# Interface edits in a minibinder against a Nitrososphaerota J domain-containing protein

The starting design was an 86-residue helical minibinder that lay against a J domain-containing protein from Nitrososphaerota, mainly through its first and fourth helices. All structures were predicted, and each effect came from comparing computed interfaces, not from measurement.

Target sequence (possibly one domain of the protein): MYNENSLPNYYLILELTNDSSESEIKNQYRKLAKQYHPDRNKDSSEEKMAQINKAYEVLSDKKLKAEYDKFCKLL

Starting binder sequence: SNLTKAERLQRIMEKFPDAFVRLRAERPGLSDLDALKQAGRALPALGLADDPDAQKLKDELDKAKTLEEARAVAKKLIAKIKEAQQ

Backbone model:
């Protein structure tokens, strides 16, 4: 999932908006992780699950999220 | 693997922003210009050592002397991705 500038859009990958709370990000991640788990969505789910994991890794960490938001505005 | 040009360019734009974000988070005093340069230098170790577009990005960022120049280099790659996606 990428924005109009072909940058990664971690909010879009988690089906969230950029004003989502920390708890909303965590809850949405858990929902999507269950939905796209490799055991339930064999061969085609690995890339989607990797995208979901990366998005959560960045958006759940205050420092990483702050720098991600700044990077998107920089370009 | 047998990735298209567009897919290879997209992998660069997955790894390059992530490298920038992590550098800036770990070293908040690092300038945006230096963070862009170091993110480009990180790409070979992130599985892009033999990608000619990643190498070009790194080399052009190394030559940039101002943030404006570095932004222009990065925007050029973004434009290339958009063109490749058709």
């Amino acid at each position: 999932m990428y924005n109009e500038n072909s940058l990664p859009n971690y909010y879009l990958i988690l089906e969230l908006t950029n004003d989502s709370s920390e708890s909303e990000i965590k809850n949405q991640y858990r929902k999507l992780a269950k939905q796209y788990h490799p055991d339930r969505n064999k061969d085609s789910s690995e890339e989607k699950m990797a995208q979901i994991n990366k998005a959560y890794e960045v958006l759940s960490d205050k420092k990483l999220k702050a720098e991600y938001d700044k990077f998107c505005k920089l370009l | 693997s047998n990735l298209t040009k567009a897919e290879r360019l997209q992998r660069i734009m997955e790894k390059f922003p992530d490298a920038f974000v992590r550098l800036r988070a770990e070293r908040p005093g690092l300038s945006d210009l230096d963070a862009l340069k170091q993110a480009g230098r990180a790409l070979p170790a992130l599985g892009l050592a033999d990608d000619p577009d990643a190498q070009k990005l790194k080399d052009e960022l190394d030559k940039a002397k101002t943030l404006e120049e570095a932004r222009a280099v990065a925007k050029k790659l973004i434009a290339k991705i958009k063109e490749a996606q058709q």

On binder helix 1, Q10 and E14 met target Y2, while P17, F20 and V21 covered a helical surface formed by target L64, E67, Y68, F71 and L74. Binder D18, R22 and R24 formed salt bridges with target K54, E57 and E67, respectively. Helix 4 touched both ends of the target chain, at E4 to S6 and at L74 and L75. Each design was made by editing the baseline, the best binder up to that point.

## M to L at position 13, E to D at position 14

In the variant carrying L13 and D14, the binder's predicted hold on the target was essentially unchanged. Leucine settled against target L7 and P8, which methionine had only grazed, but the shorter aspartate lost glutamate's hydrogen bond and packing with target Y2. These changes on helix 1 may have offset each other, and neither was kept.

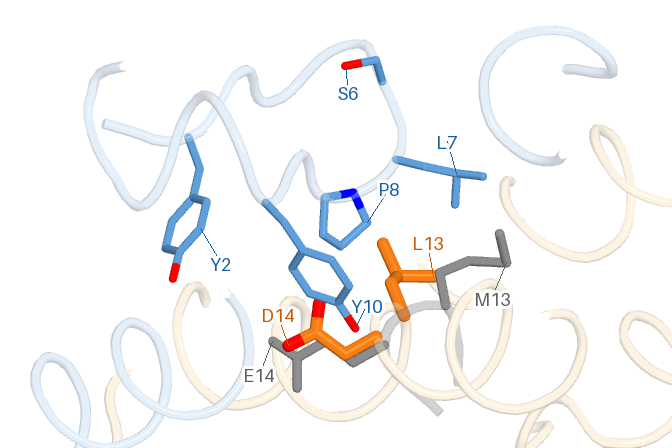
M to L at position 13 and E to D at position 14 near target Y2, L7 and P8, with old side chains gray, new ones orange and target residues blue. In every panel, a dashed line is a polar contact in that particular model; some don't hold up in repeat predictions, and the text doesn't count them.

## A to W at position 25, I to R at position 81

Together, W25 and R81 were predicted to render the binder far less potent than the baseline. Binder A25 had rested on target K63, and binder I81 on target S6, but the variant could not be placed reliably. Either tryptophan's bulk or arginine's charge may have been hard to accommodate, and both were discarded.

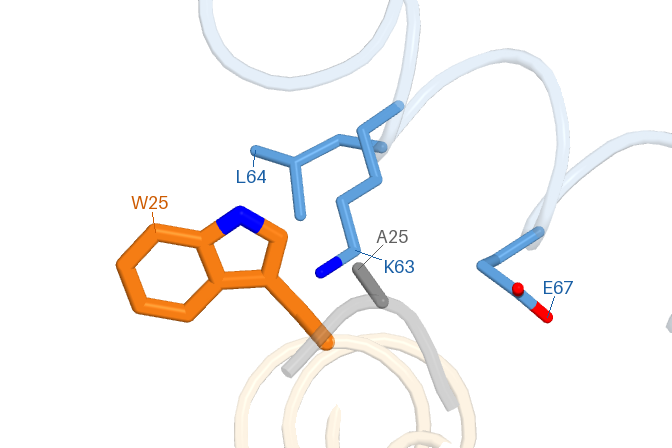
A to W at position 25, beside target K63, L64 and E67.

## R to H at position 22, I to R at position 78

Once H22 and R78 were introduced, the modelled interaction persisted largely unaltered. Histidine replaced the salt bridge to target E57 with a hydrogen bond, stayed against target L64 and removed a positive charge beside target K54. On helix 4, R78 exchanged isoleucine's contact with target N5 for packing and a backbone hydrogen bond at target L75. The baseline stood.

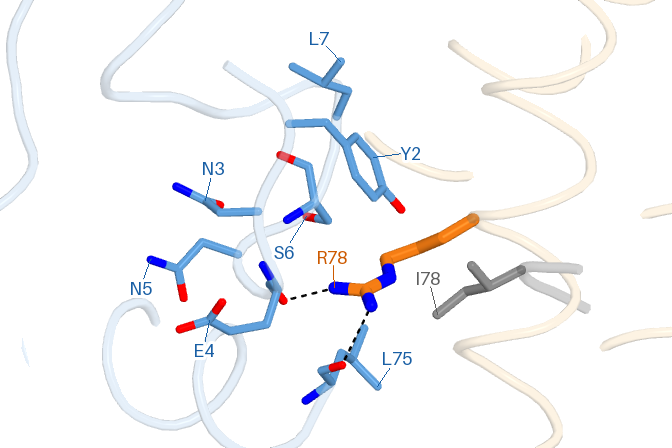
I to R at position 78, with target N5 and L75.

## E to D at position 14, V to I at position 21

With D14 and I21, the binder's computed hold was stronger, and this design became the baseline. Aspartate preserved the hydrogen bond to target Y2 this time, though not the packing. Isoleucine remained on target E67 and Y68 and reached V58 in place of L64. Its extra carbon may have suited this largely nonpolar patch, but neither edit was tested alone.

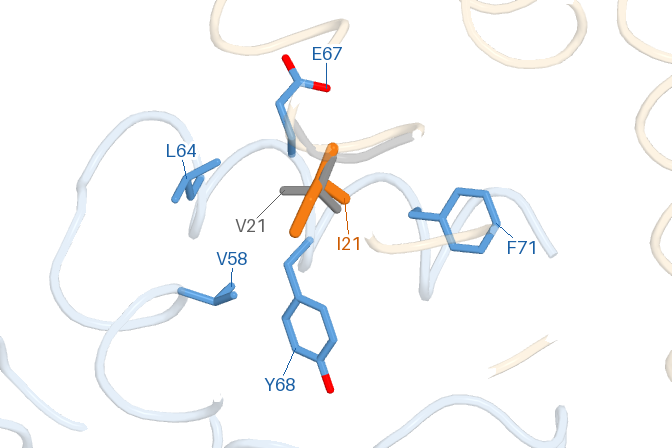
V to I at position 21, among target V58, L64, E67 and Y68.

## D to Y at position 32

The edit of D to Y at position 32 was predicted to make the binder more potent, and it was carried forward. On helix 2, aspartate had formed a salt bridge with target K70, whereas tyrosine only brushed target K70 and L74. Tyrosine's own contacts did not explain the gain, although new packing of binder L36 against target L74 suggested an indirect effect.

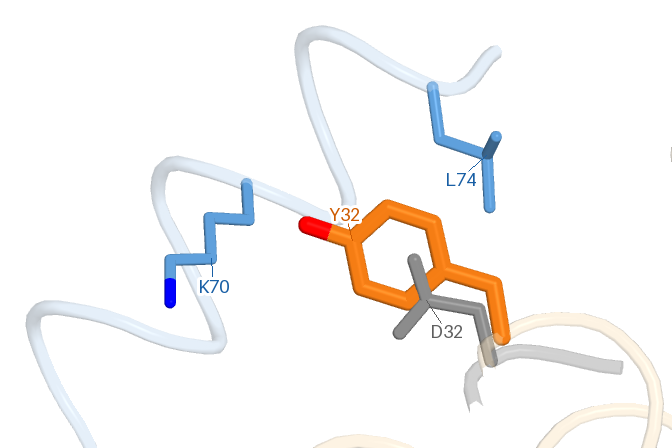
D to Y at position 32, near target K70 and L74.

## F to A at position 20, I to R at position 81

After A20 and R81 were introduced, the predicted interaction weakened sharply, and both were dropped. Binder F20 had lain against target F71 and binder I81 against target S6, but no dependable arrangement emerged for the variant. Loss of the aromatic ring and addition of the charge were both plausible causes.

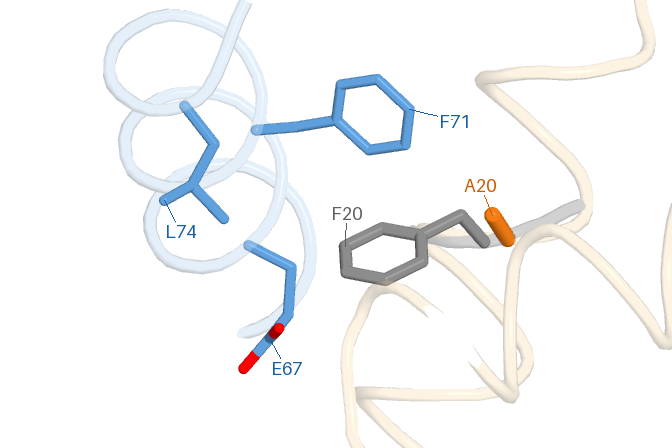
F to A at position 20, facing target E67, F71 and L74.

## F to L at position 20

In the L20 variant, the binder's modelled hold was about the same, and phenylalanine was retained. Leucine maintained the contact with target F71, suggesting that a sizeable aliphatic group could stand in for the ring. Elsewhere, binder Y32 replaced binder L36 against target L74, and binder K75 closed onto target L75.

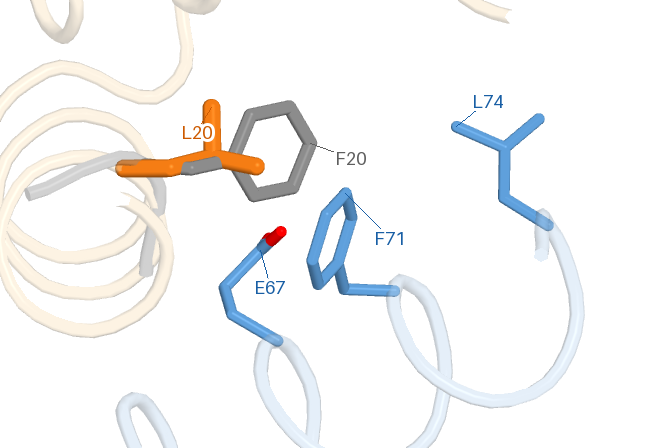
F to L at position 20, facing target E67, F71 and L74.

## Q to N at position 10, D to Y at position 14

The combination of N10 and Y14 was expected to leave the binder less potent than the baseline and was set aside. Glutamine had touched target Y2 and hydrogen-bonded to the target S6 backbone, whereas the shorter asparagine made no lasting contact. Tyrosine gave up aspartate's bond to target Y2 for one to Q51 and lay on target P8. Helix 4 also lost packing at target N5 and S6, consistent with a looser grip on the N-terminal loop.

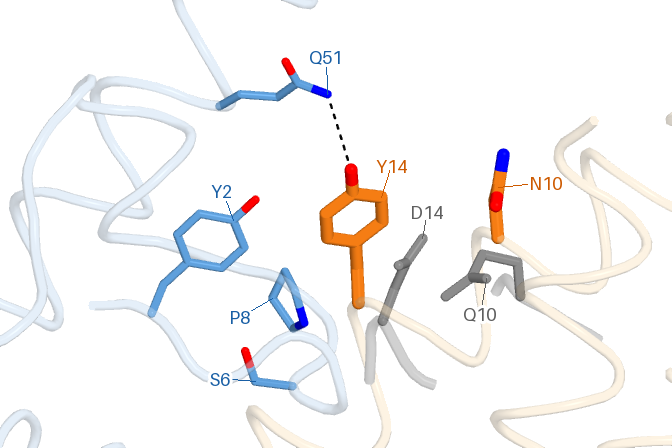
Q to N at position 10 and D to Y at position 14, with target Y2, S6, P8 and Q51.

## K to L at position 75

Once K to L at binder position 75 was introduced, the computed interaction remained much as before. The leucine packed against the target's own L75, which lysine had scarcely reached. Added nonpolar contact at this chain end appeared to offer little, and the edit was not kept.

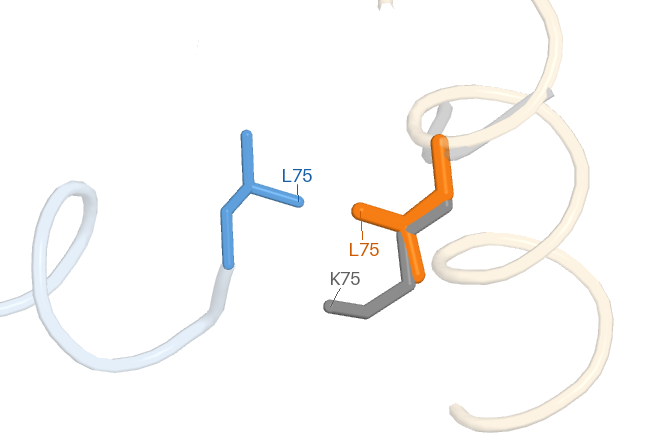
K to L at binder position 75, beside target L75.

## Q to E at position 10, D to I at position 18

In the variant with E10 and I18, the binder's predicted hold was weaker, so the baseline stood. Glutamate, which lacks glutamine's amide donor, lost the bond to the target S6 backbone and only skimmed target Y2. Isoleucine touched target K54 but could not reproduce aspartate's salt bridge. Either polar loss could have contributed.

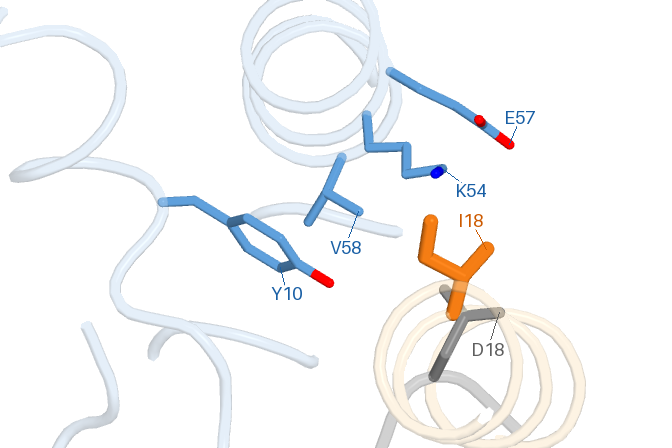
D to I at position 18, near target Y10, K54, E57 and V58.

## K to R at position 75, I to V at position 78

Together, R75 and V78 were predicted to make the binder less potent and were not adopted. Arginine gained packing and a backbone hydrogen bond at target L75, while the smaller valine touched target L7 instead of N5. Binder F16 also lost its contact with target F71, and the losses may have outweighed the new bond.

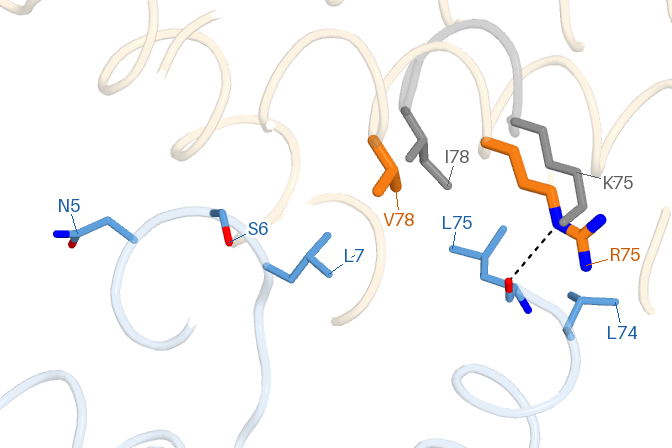
K to R at position 75 and I to V at position 78, with target N5, L7 and L75.

## Q to L at position 10, F to M at position 20

When L10 and M20 were introduced, the modelled interaction weakened greatly, and both were rejected. The original residues had engaged target Y2, S6 and F71, but the variant had no trustworthy placement. Leucine's inability to form glutamine's hydrogen bond was one possible cause, and methionine's share remained unknown.

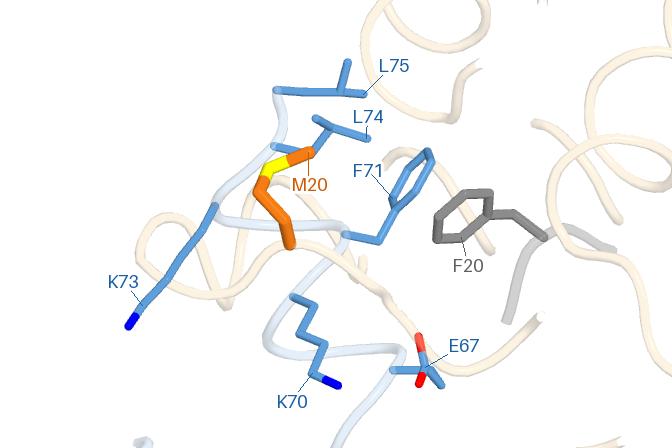
F to M at position 20, overlaid on the baseline pose near target E67, F71 and L74.

## R to Y at position 22, R to V at position 71

With Y22 and V71, the binder's computed hold was far weaker, and both arginines were retained. Binder R22 had paired with target E57, and binder R71 had packed against target L74 and bonded to its backbone. The variant's position was uncertain, but tyrosine lacks the charge and valine the side-chain donor, so two polar anchors may have gone at once.

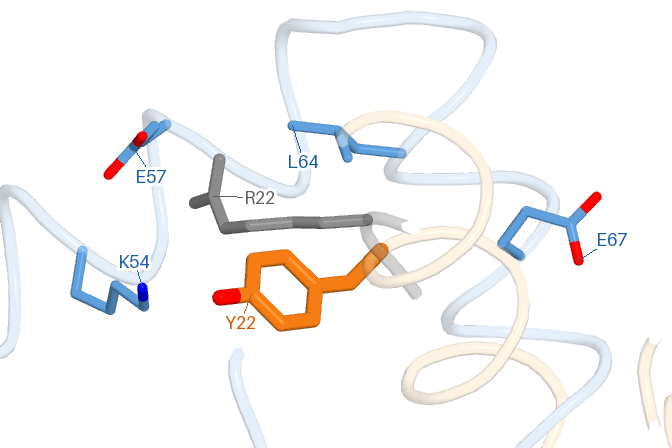
R to Y at position 22, overlaid on the baseline pose near target K54, E57 and L64.

## M to S at position 13, F to L at position 16

The pairing of S13 and L16 was expected to render the binder less potent and was discarded. Serine traded methionine's packing against target L7 for a hydrogen bond to the target S6 backbone, and leucine failed to sustain phenylalanine's contact with target F71. The smaller side chains probably covered too little nonpolar surface.

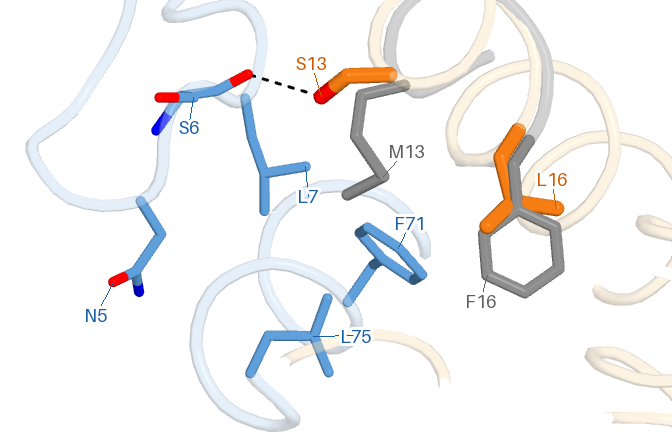
M to S at position 13 and F to L at position 16, with target S6, L7 and F71.

## D to V at position 14

Once D to V at position 14 was introduced, the predicted interaction weakened, and aspartate stayed. Valine could not hydrogen-bond to target Y2 and found no stable partner. Binder Q10 also lost its bond to target S6, and binder F16 left target F71. Because the Y2 bond had earlier been lost without net cost alongside binder L13, this wider loosening may have mattered too.

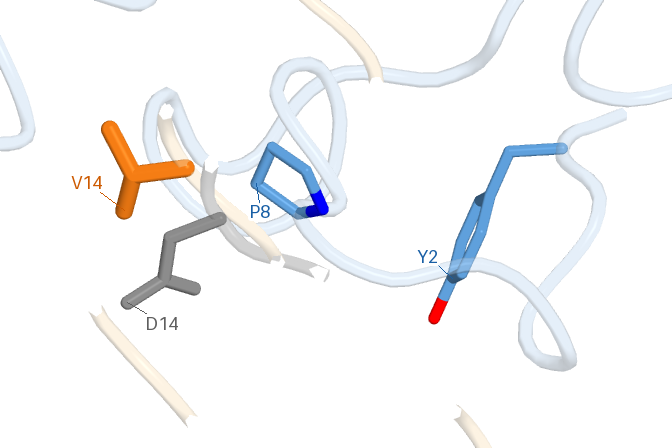
D to V at position 14, near target Y2 and P8.

## Q to M at position 10

In the M10 variant, the binder's modelled hold was far weaker, and the edit was dropped. Glutamine had engaged target Y2 and the S6 backbone, whereas methionine yielded no reliable complex. Since the two side chains are similar in length, this single edit pointed to a need for the amide.

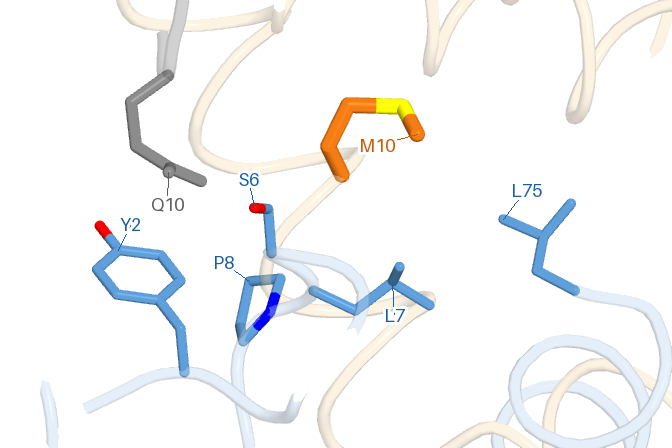
Q to M at position 10, overlaid on the baseline pose near target Y2 and S6.

## F to A at position 20, A to V at position 25

Together, A20 and V25 were predicted to leave the binder far less potent, and neither was kept. Binder A20 still touched target F71, and valine extended position 25's contact from target K63 to L64 and E67. However, binder Q10 lost its bond to target S6, and binder F16 and L36 left target F71 and L74, respectively. Redistributing bulk along helix 1 may have shifted how the binder sat.

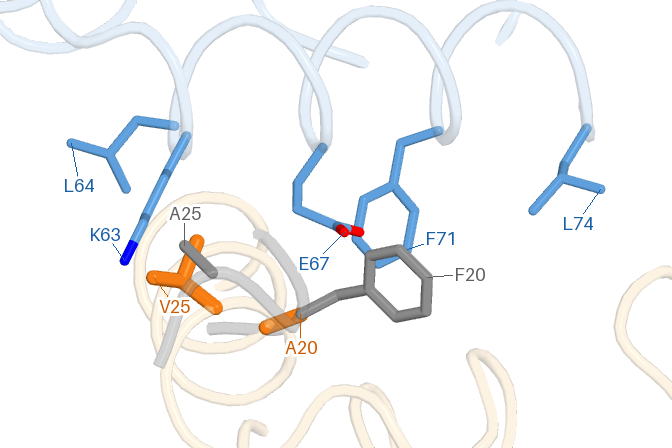
F to A at position 20 and A to V at position 25, with target K63, L64, E67 and F71.

## P to M at position 17, D to E at position 18

Once M17 and E18 were introduced, the computed interaction strengthened, and both were kept. Proline had touched only target F71, whereas methionine also reached target P8, Y10 and Y68. Glutamate preserved the salt bridge to target K54 and added packing against it. Filling an aromatic pocket, removing a proline from the helix and lengthening the acid could each have helped, but their effects were not separated.

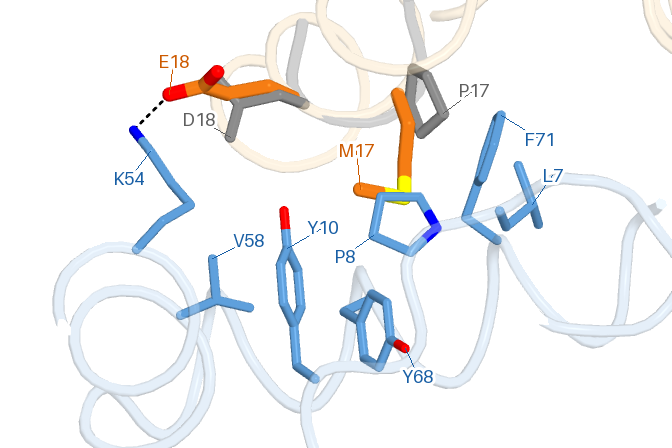
P to M at position 17 and D to E at position 18, among target P8, Y10, K54, Y68 and F71.

## The accumulated edits

The best design combined E to D at position 14, P to M at position 17, D to E at position 18, V to I at position 21 and D to Y at position 32. It was predicted to bind far better than the starting design, with a confidently modelled interface.

Final binder sequence: SNLTKAERLQRIMDKFMEAFIRLRAERPGLSYLDALKQAGRALPALGLADDPDAQKLKDELDKAKTLEEARAVAKKLIAKIKEAQQ

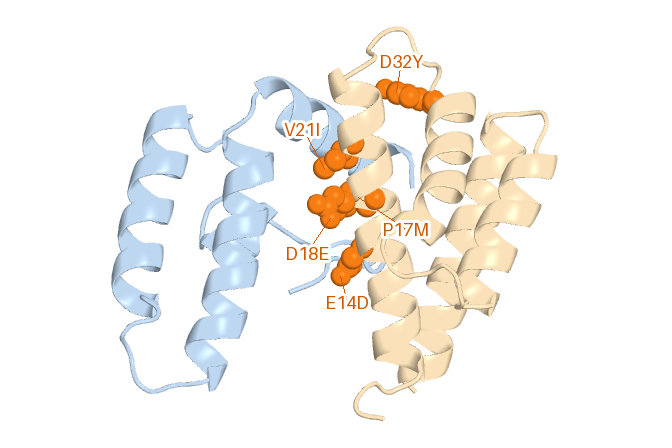
The final complex, with the target pale blue, the binder pale orange and side chains that differ from the start as orange spheres.

The predictions favored a nonpolar core on binder helix 1: methionine at position 17 among target P8, Y10, Y68 and F71, isoleucine at 21 toward target V58, and phenylalanine at 16 and phenylalanine or leucine at 20 against target F71. Every weakened design that could still be placed had lost the contact made by binder F16.

Around this core, they favored glutamine at binder position 10 for the target S6 backbone, aspartate at 14 for target Y2 and an acid at 18 for target K54. Binder R22 and R24 kept their salt bridges to target E57 and E67, while binder R71 held the target L74 backbone. Tyrosine was preferred to aspartate at position 32 despite little direct contact.

The predictions argued most directly against methionine at binder position 10, where every replacement tried was part of a weaker design, and against valine at 14. Alanine at 20, arginine at 81, larger residues at 25 and joint removal of R22 and R71 also appeared best avoided, although that evidence came only from paired edits.